Student: The target is an acyl-CoA thioesterase from Actinomycetota, possibly just one domain of it: MKYSHKAFVRWDDLDAMGHVNNAKYLTFAQEARFEWSFMQHHSKGEMPGLMAMVVARAEVDFFKGIMLGGIFVDVDLWVEKIGNSSFNMVYEIRNGEDLCARIRTVQVGVDESVSKSRPLNEDERKFLEQYLIQEG

The starting design is a 63-residue minibinder: GGQILDNPEFPDYDDWVEAIRERAGFATEQEAADYALANAEPIEDIAPSGRQRIYQRVRLPPR

Computed backbone of the complex, before any changes:
Amino acid sequence: MKYSHKAFVRWDDLDAMGHVNNAKYLTFAQEARFEWSFMQHHSKGEMPGLMAMVVARAEVDFFKGIMLGGIFVDVDLWVEKIGNSSFNMVYEIRNGEDLCARIRTVQVGVDESVSKSRPLNEDERKFLEQYLIQEG
Amino acid sequence: GGQILDNPEFPDYDDWVEAIRERAGFATEQEAADYALANAEPIEDIAPSGRQRIYQRVRLPPR
Repeated sequence: MKYSHKAFVRWDDLDAMGHVNNAKYLTFAQEARFEWSFMQHHSKGEMPGLMAMVVARAEVDFFKGIMLGGIFVDVDLWVEKIGNSSFNMVYEIRNGEDLCARIRTVQVGVDESVSKSRPLNEDERKFLEQYLIQEG
Repeated sequence: GGQILDNPEFPDYDDWVEAIRERAGFATEQEAADYALANAEPIEDIAPSGRQRIYQRVRLPPR
């Protein structure tokens, strides 16, 4: 399934050209991922859906600018692929019906106390599989 | 010195790690993955399509 997050666009997110700064799209994606993997479980007193992760890759395609602050935009996210120690995510940021950006990231599981990669555990795989949508 | 491997040049992250393992001569994928985390440099560029990219580059160790 897809997860949907509401991101608040502040007026100071806009640059001198009157568009949301391109770097802010990655911030919207990061906040959506945090809500999806941590906050929805924390509010229930549960362990997070994902353990410690790092982002190994991020790609942003820009389609349409966001030119107004004081609004919410929709961030839809899902899992595209699950690897041994990593997974690929897709994010779509919409202002109403307008697709503004598509983002892809790769996250890698790491040990919390040591900067080493680790295989995804069974609980993490079950969490990710709920949101897995494969195109092909 | 060390060949450069950029992770977007591989179909997925696991393929990049296996290429590191094979070409650098690590015994296990875990050793290669640990090397990548410890030694990767973040690269930011813009593809010809206008796609913004932030990715990991690793330089392989000497034999």

How does it sit on the target?

Tutor: No design here has been made or tested, so all structures and outcomes are predictions. A binder strand pairs with a target strand, with backbone hydrogen bonds from binder Q52 and I54 to target V60 and A58. Alongside, binder R51 forms a salt bridge with target D61, and binder Y55 rests against target R57.

In the binder's first helix, Y13 lies against target A56, S86 and V108, while D14 hydrogen-bonds to the backbone of target N84. The preceding loop reaches target R57 and K81. From the second helix, Q30, D34 and L37 cover the target loop around K116 and S117.

Student: The first round mutates the binder with R51F. What happens?

Tutor: It scores far below the parent sequence, meaning the best design so far. Binder R51 lies against target E59 and D61, pairing with the latter, although the like-charged target R104 is close. With phenylalanine, the binder cannot be placed reliably. This acidic patch probably needs a positive partner, which an aromatic ring cannot supply.

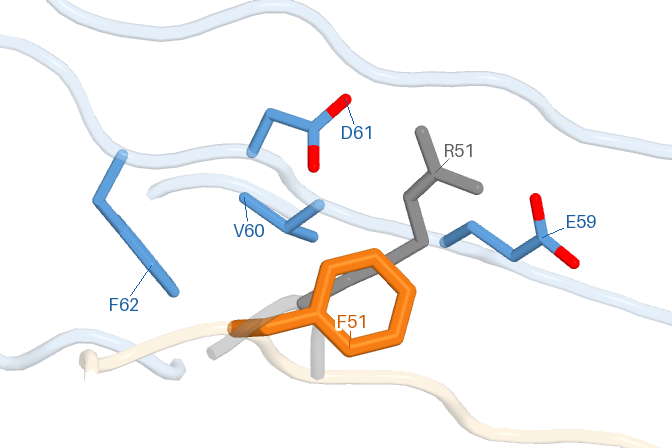
R51F beside target E59, V60, D61 and F62, with the old side chain gray, the new one orange and target residues blue. Only one of the repeated predictions is pictured each time, with dashes for its possible hydrogen bonds; the description keeps to bonds found in a majority of the models.

Student: What about D14E+Q52L?

Tutor: The pair is superior by the score and becomes the parent sequence. Where D14 bonds only to the backbone of target N84, the longer E14 reaches the backbones of N84, S85 and S86, plus the S86 side chain. Backbone NH groups and a hydroxyl are good partners for a carboxylate. On the binder strand, L52 keeps the backbone pairing and the contact with target F62, and adds nonpolar packing against target V60. Either mutation, or both, could account for the gain.

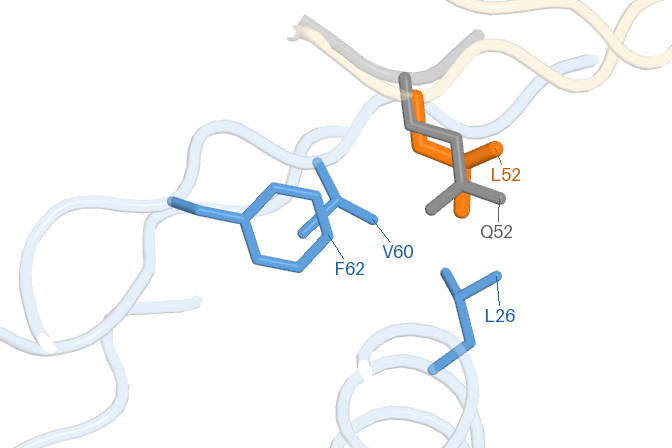
Q52L with target L26, V60 and F62.

Student: How does L52N+Q56I fare?

Tutor: It is expected to be a much weaker binder. In the parent sequence, both strand residues make backbone bonds and packing contacts, L52 with target V60 and Q56 with target A56. The variant has no dependable bound arrangement. Short, polar asparagine may suit the V60 and F62 surface poorly, but its effect cannot be separated from that of Q56I.

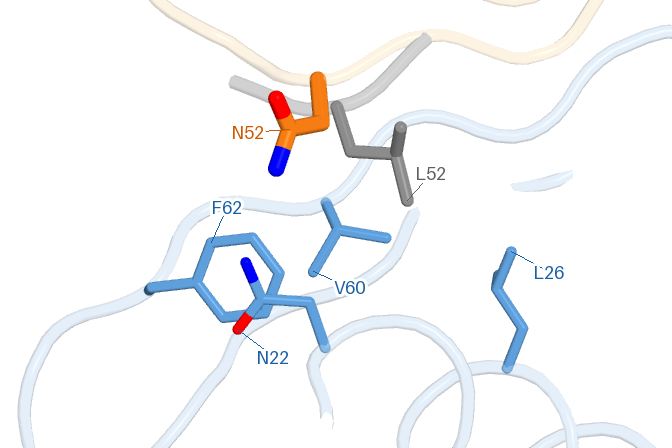
L52N near target N22, L26, V60 and F62.

Student: And E14H by itself?

Tutor: The modelled interface deteriorates sharply. Glutamate's hydrogen bonds to target N84, S85 and S86 disappear, and histidine finds no lasting contact. As a lone mutation, this shows that binder position 14 matters, presumably because a mostly neutral ring cannot gather those donors as a carboxylate does.

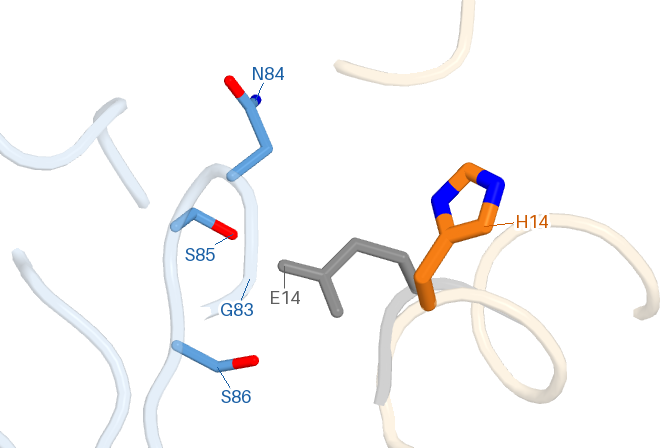
E14H facing target G83, N84, S85 and S86.

Student: What does the round with L52P+R53E give?

Tutor: A design far inferior by the score. Binder L52 pairs with target V60 and binder R53 lies against target E59, whereas the variant's placement is uncertain. Proline lacks the backbone NH used in strand pairing, and glutamate would bring negative charge toward E59. Both are plausible causes.

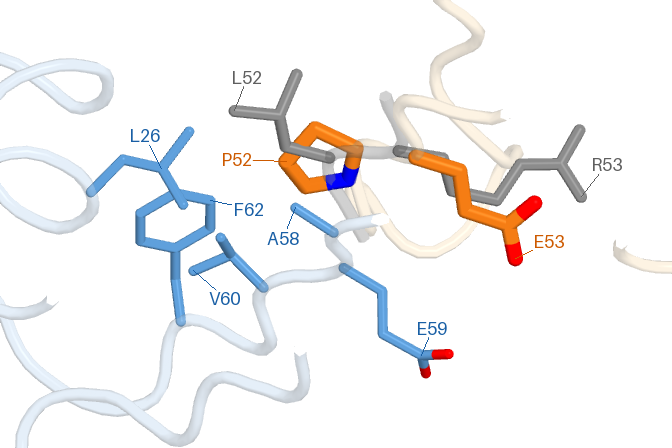
L52P+R53E alongside target L26, A58, E59, V60 and F62.

Student: And E14K+L52D?

Tutor: It scores far below the parent sequence, and no trustworthy complex emerges. Lysine cannot accept the hydrogen bonds that E14 takes from the target's N84 region. Aspartate puts a charge where leucine covers the nonpolar target V60 and F62. Either mismatch might be enough.

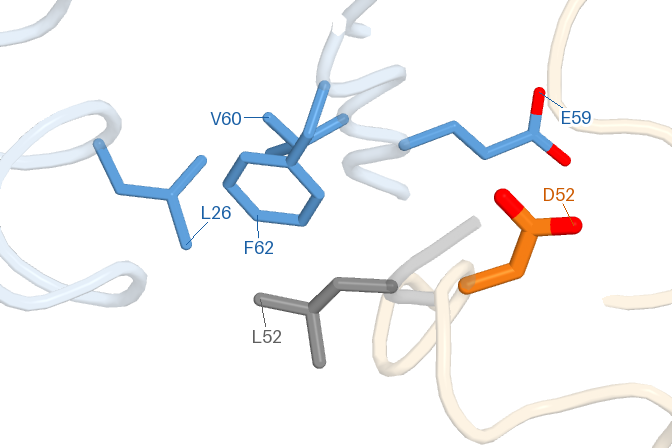
L52D with target L26, E59, V60 and F62, the variant overlaid on the earlier design's pose.

Student: What comes of Y13L+G50W?

Tutor: Predicted binding is much weaker. The ring of binder Y13 sits against target A56, S86 and V108, while binder G50 only grazes target F62. The variant settles into no convincing position. Leucine may fill the ring's place badly, or tryptophan may be too bulky for a glycine site.

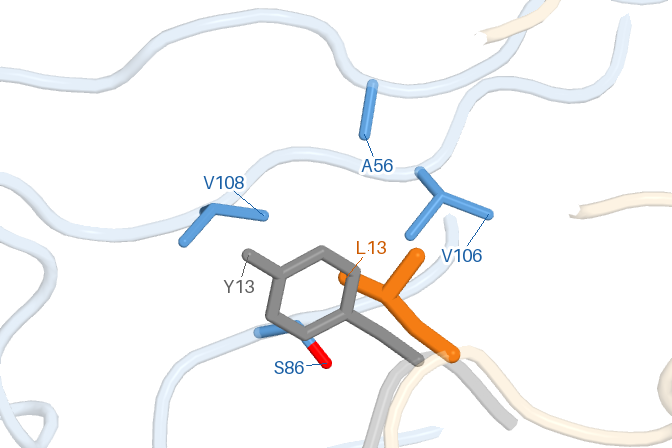
Y13L among target A56, S86, V106 and V108.

Student: How about D12S+L52Q?

Tutor: It is inferior by the score. In the binder loop, serine gives up the salt bridge to target K81 and hardly reaches that residue. Binder Q52 retains the strand pairing and the contact with target F62, but stops packing against target V60. Binder N7 also loses its hydrogen bonds to target A56 and R57. The result fits a preference for leucine at 52, though the loop changes may contribute.

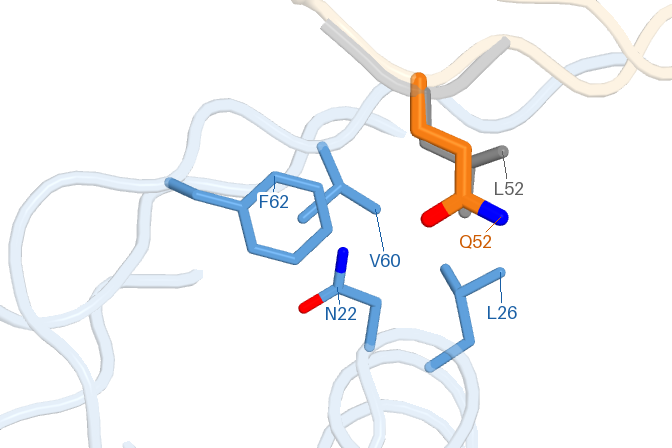
L52Q beside target N22, L26, V60 and F62.

Student: What happens with Y13S+L37S?

Tutor: The modelled interface deteriorates greatly. Binder Y13 covers the patch around target V108, and L37, in the second helix, leans on target V110, K116 and S117. With serines there, the binder has no reliable placement. Removing bulk from both helices probably costs too much packing, though each mutation's share is unknown.

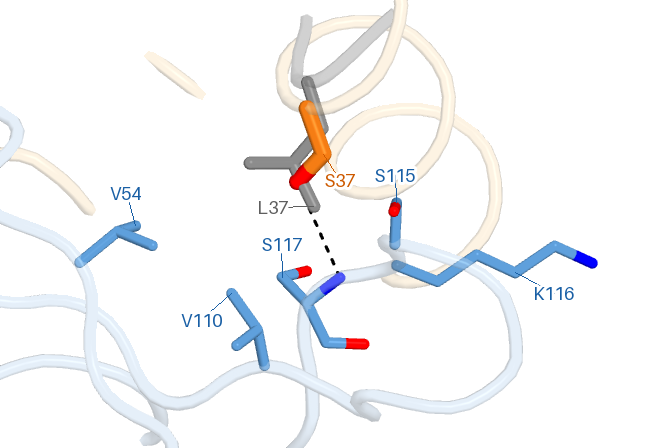
L37S with target V54, V110, S115, K116 and S117.

Student: And D34Q+I54Q?

Tutor: It scores below the parent sequence. Binder D34 rests against target K116, whereas Q34 only brushes S115 and K116, and binder Q30 loses its bond to the backbone of target S117. On the binder strand, Q54 keeps isoleucine's contacts with target L26 and A58. The contact losses are thus around the second helix, but a polar residue against L26 may carry its own cost.

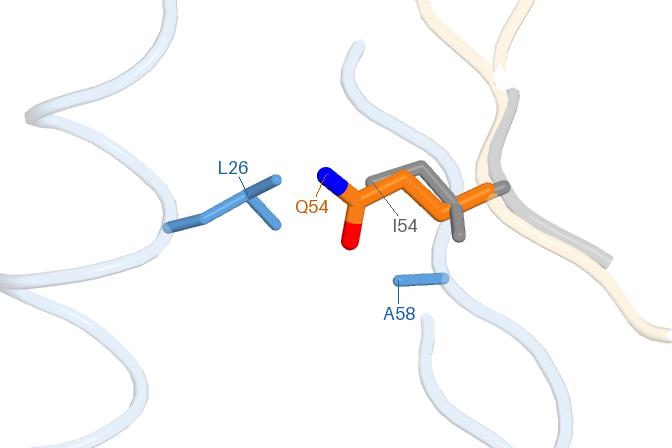
I54Q next to target L26 and A58.

Student: What does D34R do alone?

Tutor: It is expected to make a weaker binder. Arginine replaces a negative charge beside target K116 with a positive one, so repulsion is a likely cause. Binder Q30 again loses its bond to the target S117 backbone. A new hydrogen bond from binder E14 to target S85 apparently does not compensate.

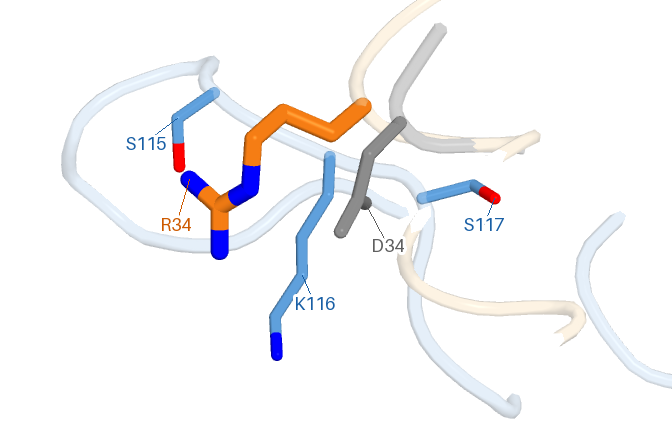
D34R near target S115, K116 and S117.

Student: Where does D34Q+Y55F land?

Tutor: Far below the parent sequence by the score. This time Q34 stays against target K116, yet the bond from binder Q30 to the target S117 backbone is lost again. Binder Y55 lies against target R57, while F55 only skims A56 and R57. The drop exceeds that of D34Q+I54Q, which hints that the tyrosine hydroxyl matters, but Y55F is not isolated here.

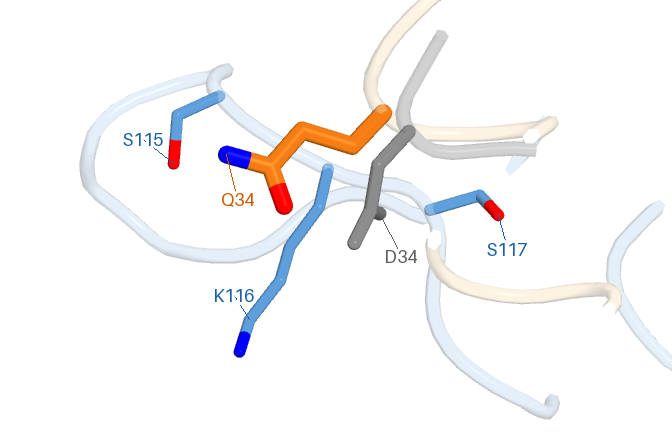
D34Q beside target S115, K116 and S117.

Student: What about P8A+D12Q?

Tutor: The modelled interface improves, and both mutations join D14E+Q52L in the parent sequence. Alanine touches target R57 less than proline does, and Q12 trades the salt bridge with target K81 for simple packing. Elsewhere, the backbone of binder F10 gains a hydrogen bond to target R57, and binder D34 gains a salt bridge with target K116. The loop may be settling into a better fit, though neither mutation can be credited alone.

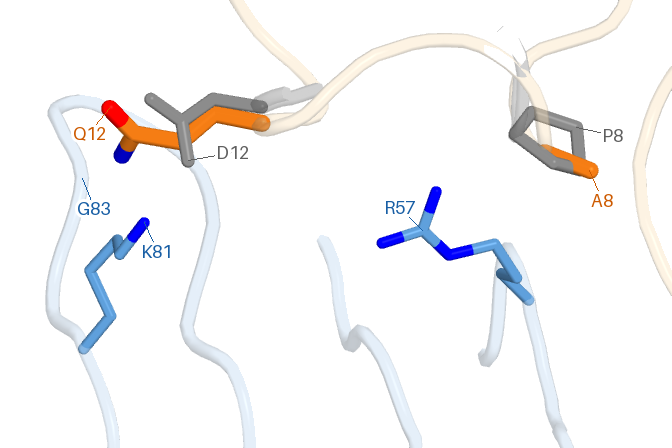
P8A+D12Q with target R57, K81 and G83.

Student: How does Y13F compare with that?

Tutor: It scores above it and is carried forward. The ring stays against target S86 and V108, and now meets S117 instead of A56. The backbone of binder P11 gains hydrogen bonds to target R57 and N88, and binder Q30 gains one to target S117, although the D34 salt bridge goes. Dropping the hydroxyl probably lets the ring sit more comfortably on this partly nonpolar patch.

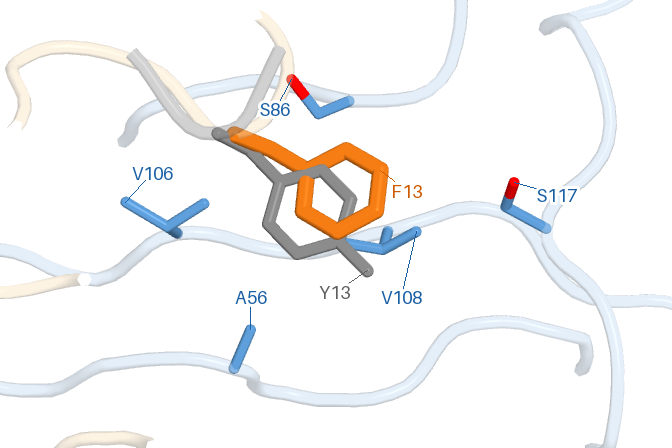
Y13F among target A56, S86, V106, V108 and S117.

Student: And the round with E14L+L52I?

Tutor: That variant is expected to be a far weaker binder. The parent sequence has E14 bonded to target N84 through S86 and L52 against target V60 and F62, while the variant cannot be positioned with confidence. A leucine side chain makes no hydrogen bonds, so E14L is the natural suspect after E14H. Whether isoleucine alone would serve at 52 stays open.

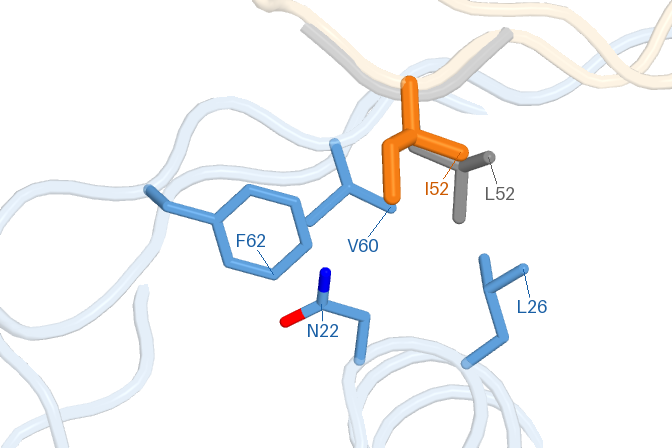
L52I near target N22, L26, V60 and F62.

Student: What is the effect of P11E?

Tutor: It scores about level with the parent sequence and is not kept. In the binder loop, glutamate preserves the backbone bonds to target R57 and N88, and adds packing and a salt bridge with target K81. A surface charge pair may gain little, because both partners are already well served by water.

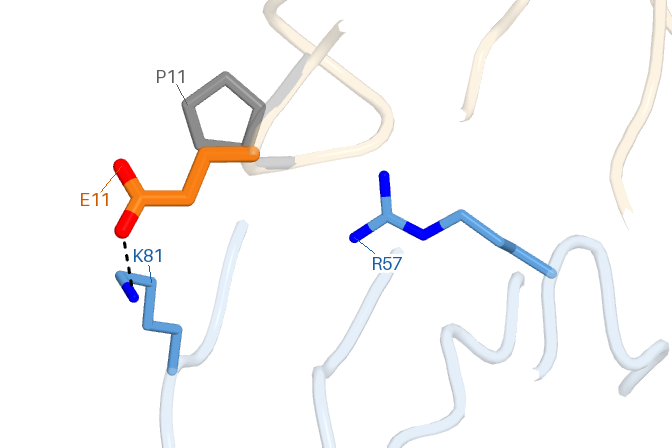
P11E beside target R57 and K81.

Student: And I54V?

Tutor: The modelled interface is essentially unchanged, so I54 stays. Both residues pair with target A58 through the backbone, which seems not to need isoleucine's extra carbon. Binder R51 stops packing against target D61, with no evident penalty.

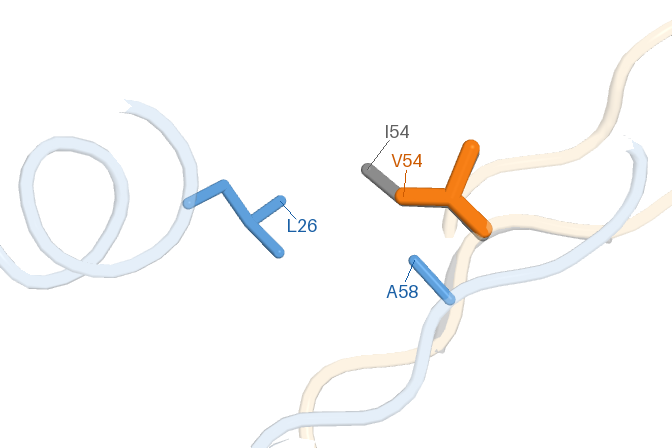
I54V with target L26 and A58.

Student: What does A33S do?

Tutor: It roughly ties by the score, and the parent sequence stands. In the second helix, A33 scarcely reaches target S117, whereas serine hydrogen-bonds to it. Binder Q30 loses its own bond to that side chain, so one bond appears simply to replace another.

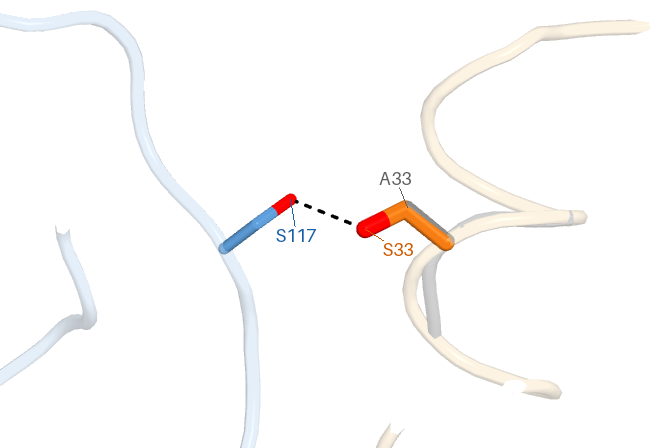
A33S next to target S117.

Student: Which design is best overall?

Tutor: The one carrying P8A+D12Q+Y13F+D14E+Q52L, which scores far above the start and has a confidently predicted interface. Its sequence is: GGQILDNAEFPQFEDWVEAIRERAGFATEQEAADYALANAEPIEDIAPSGRLRIYQRVRLPPR

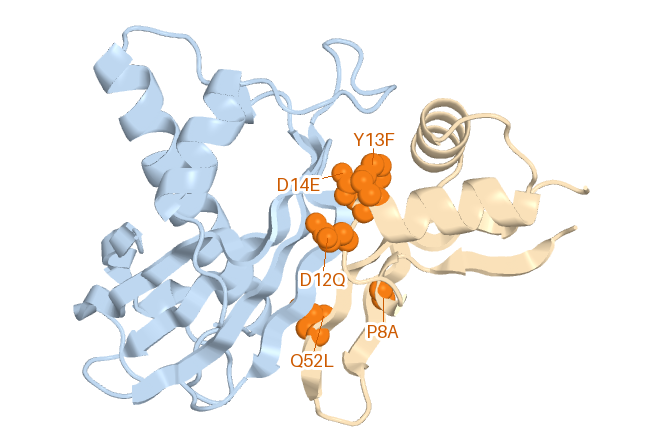
The whole final complex, with the target pale blue, the binder pale orange and side chains that differ from the start as orange spheres.

Student: So what does this target want from a binder?

Tutor: The predictions favor a binder strand paired with target A58 and V60, carrying arginine at 51 for the acidic target E59 and D61. They also favor glutamate at binder 14 to collect hydrogen bonds from target N84 through S86, phenylalanine at 13 against target V108, and aspartate at 34 beside target K116. Single mutations support each of these choices.

Paired mutations point less firmly to leucine at binder 52 over target V60 and F62, tyrosine at 55 against target R57, and a sizeable nonpolar residue at 37. Alanine at 8 together with glutamine at 12 suits the binder loop, and position 54 accepts isoleucine or valine.

The predictions argue against replacing binder E14 or R51 with uncharged rings, putting positive charge near target K116, or disturbing the bond from binder Q30 to the target S117 backbone. More tentatively, they disfavor a nonaromatic residue at binder 13, and proline or polar residues at 52. An added salt bridge to target K81 or a swapped hydrogen bond to target S117 brings no clear predicted gain.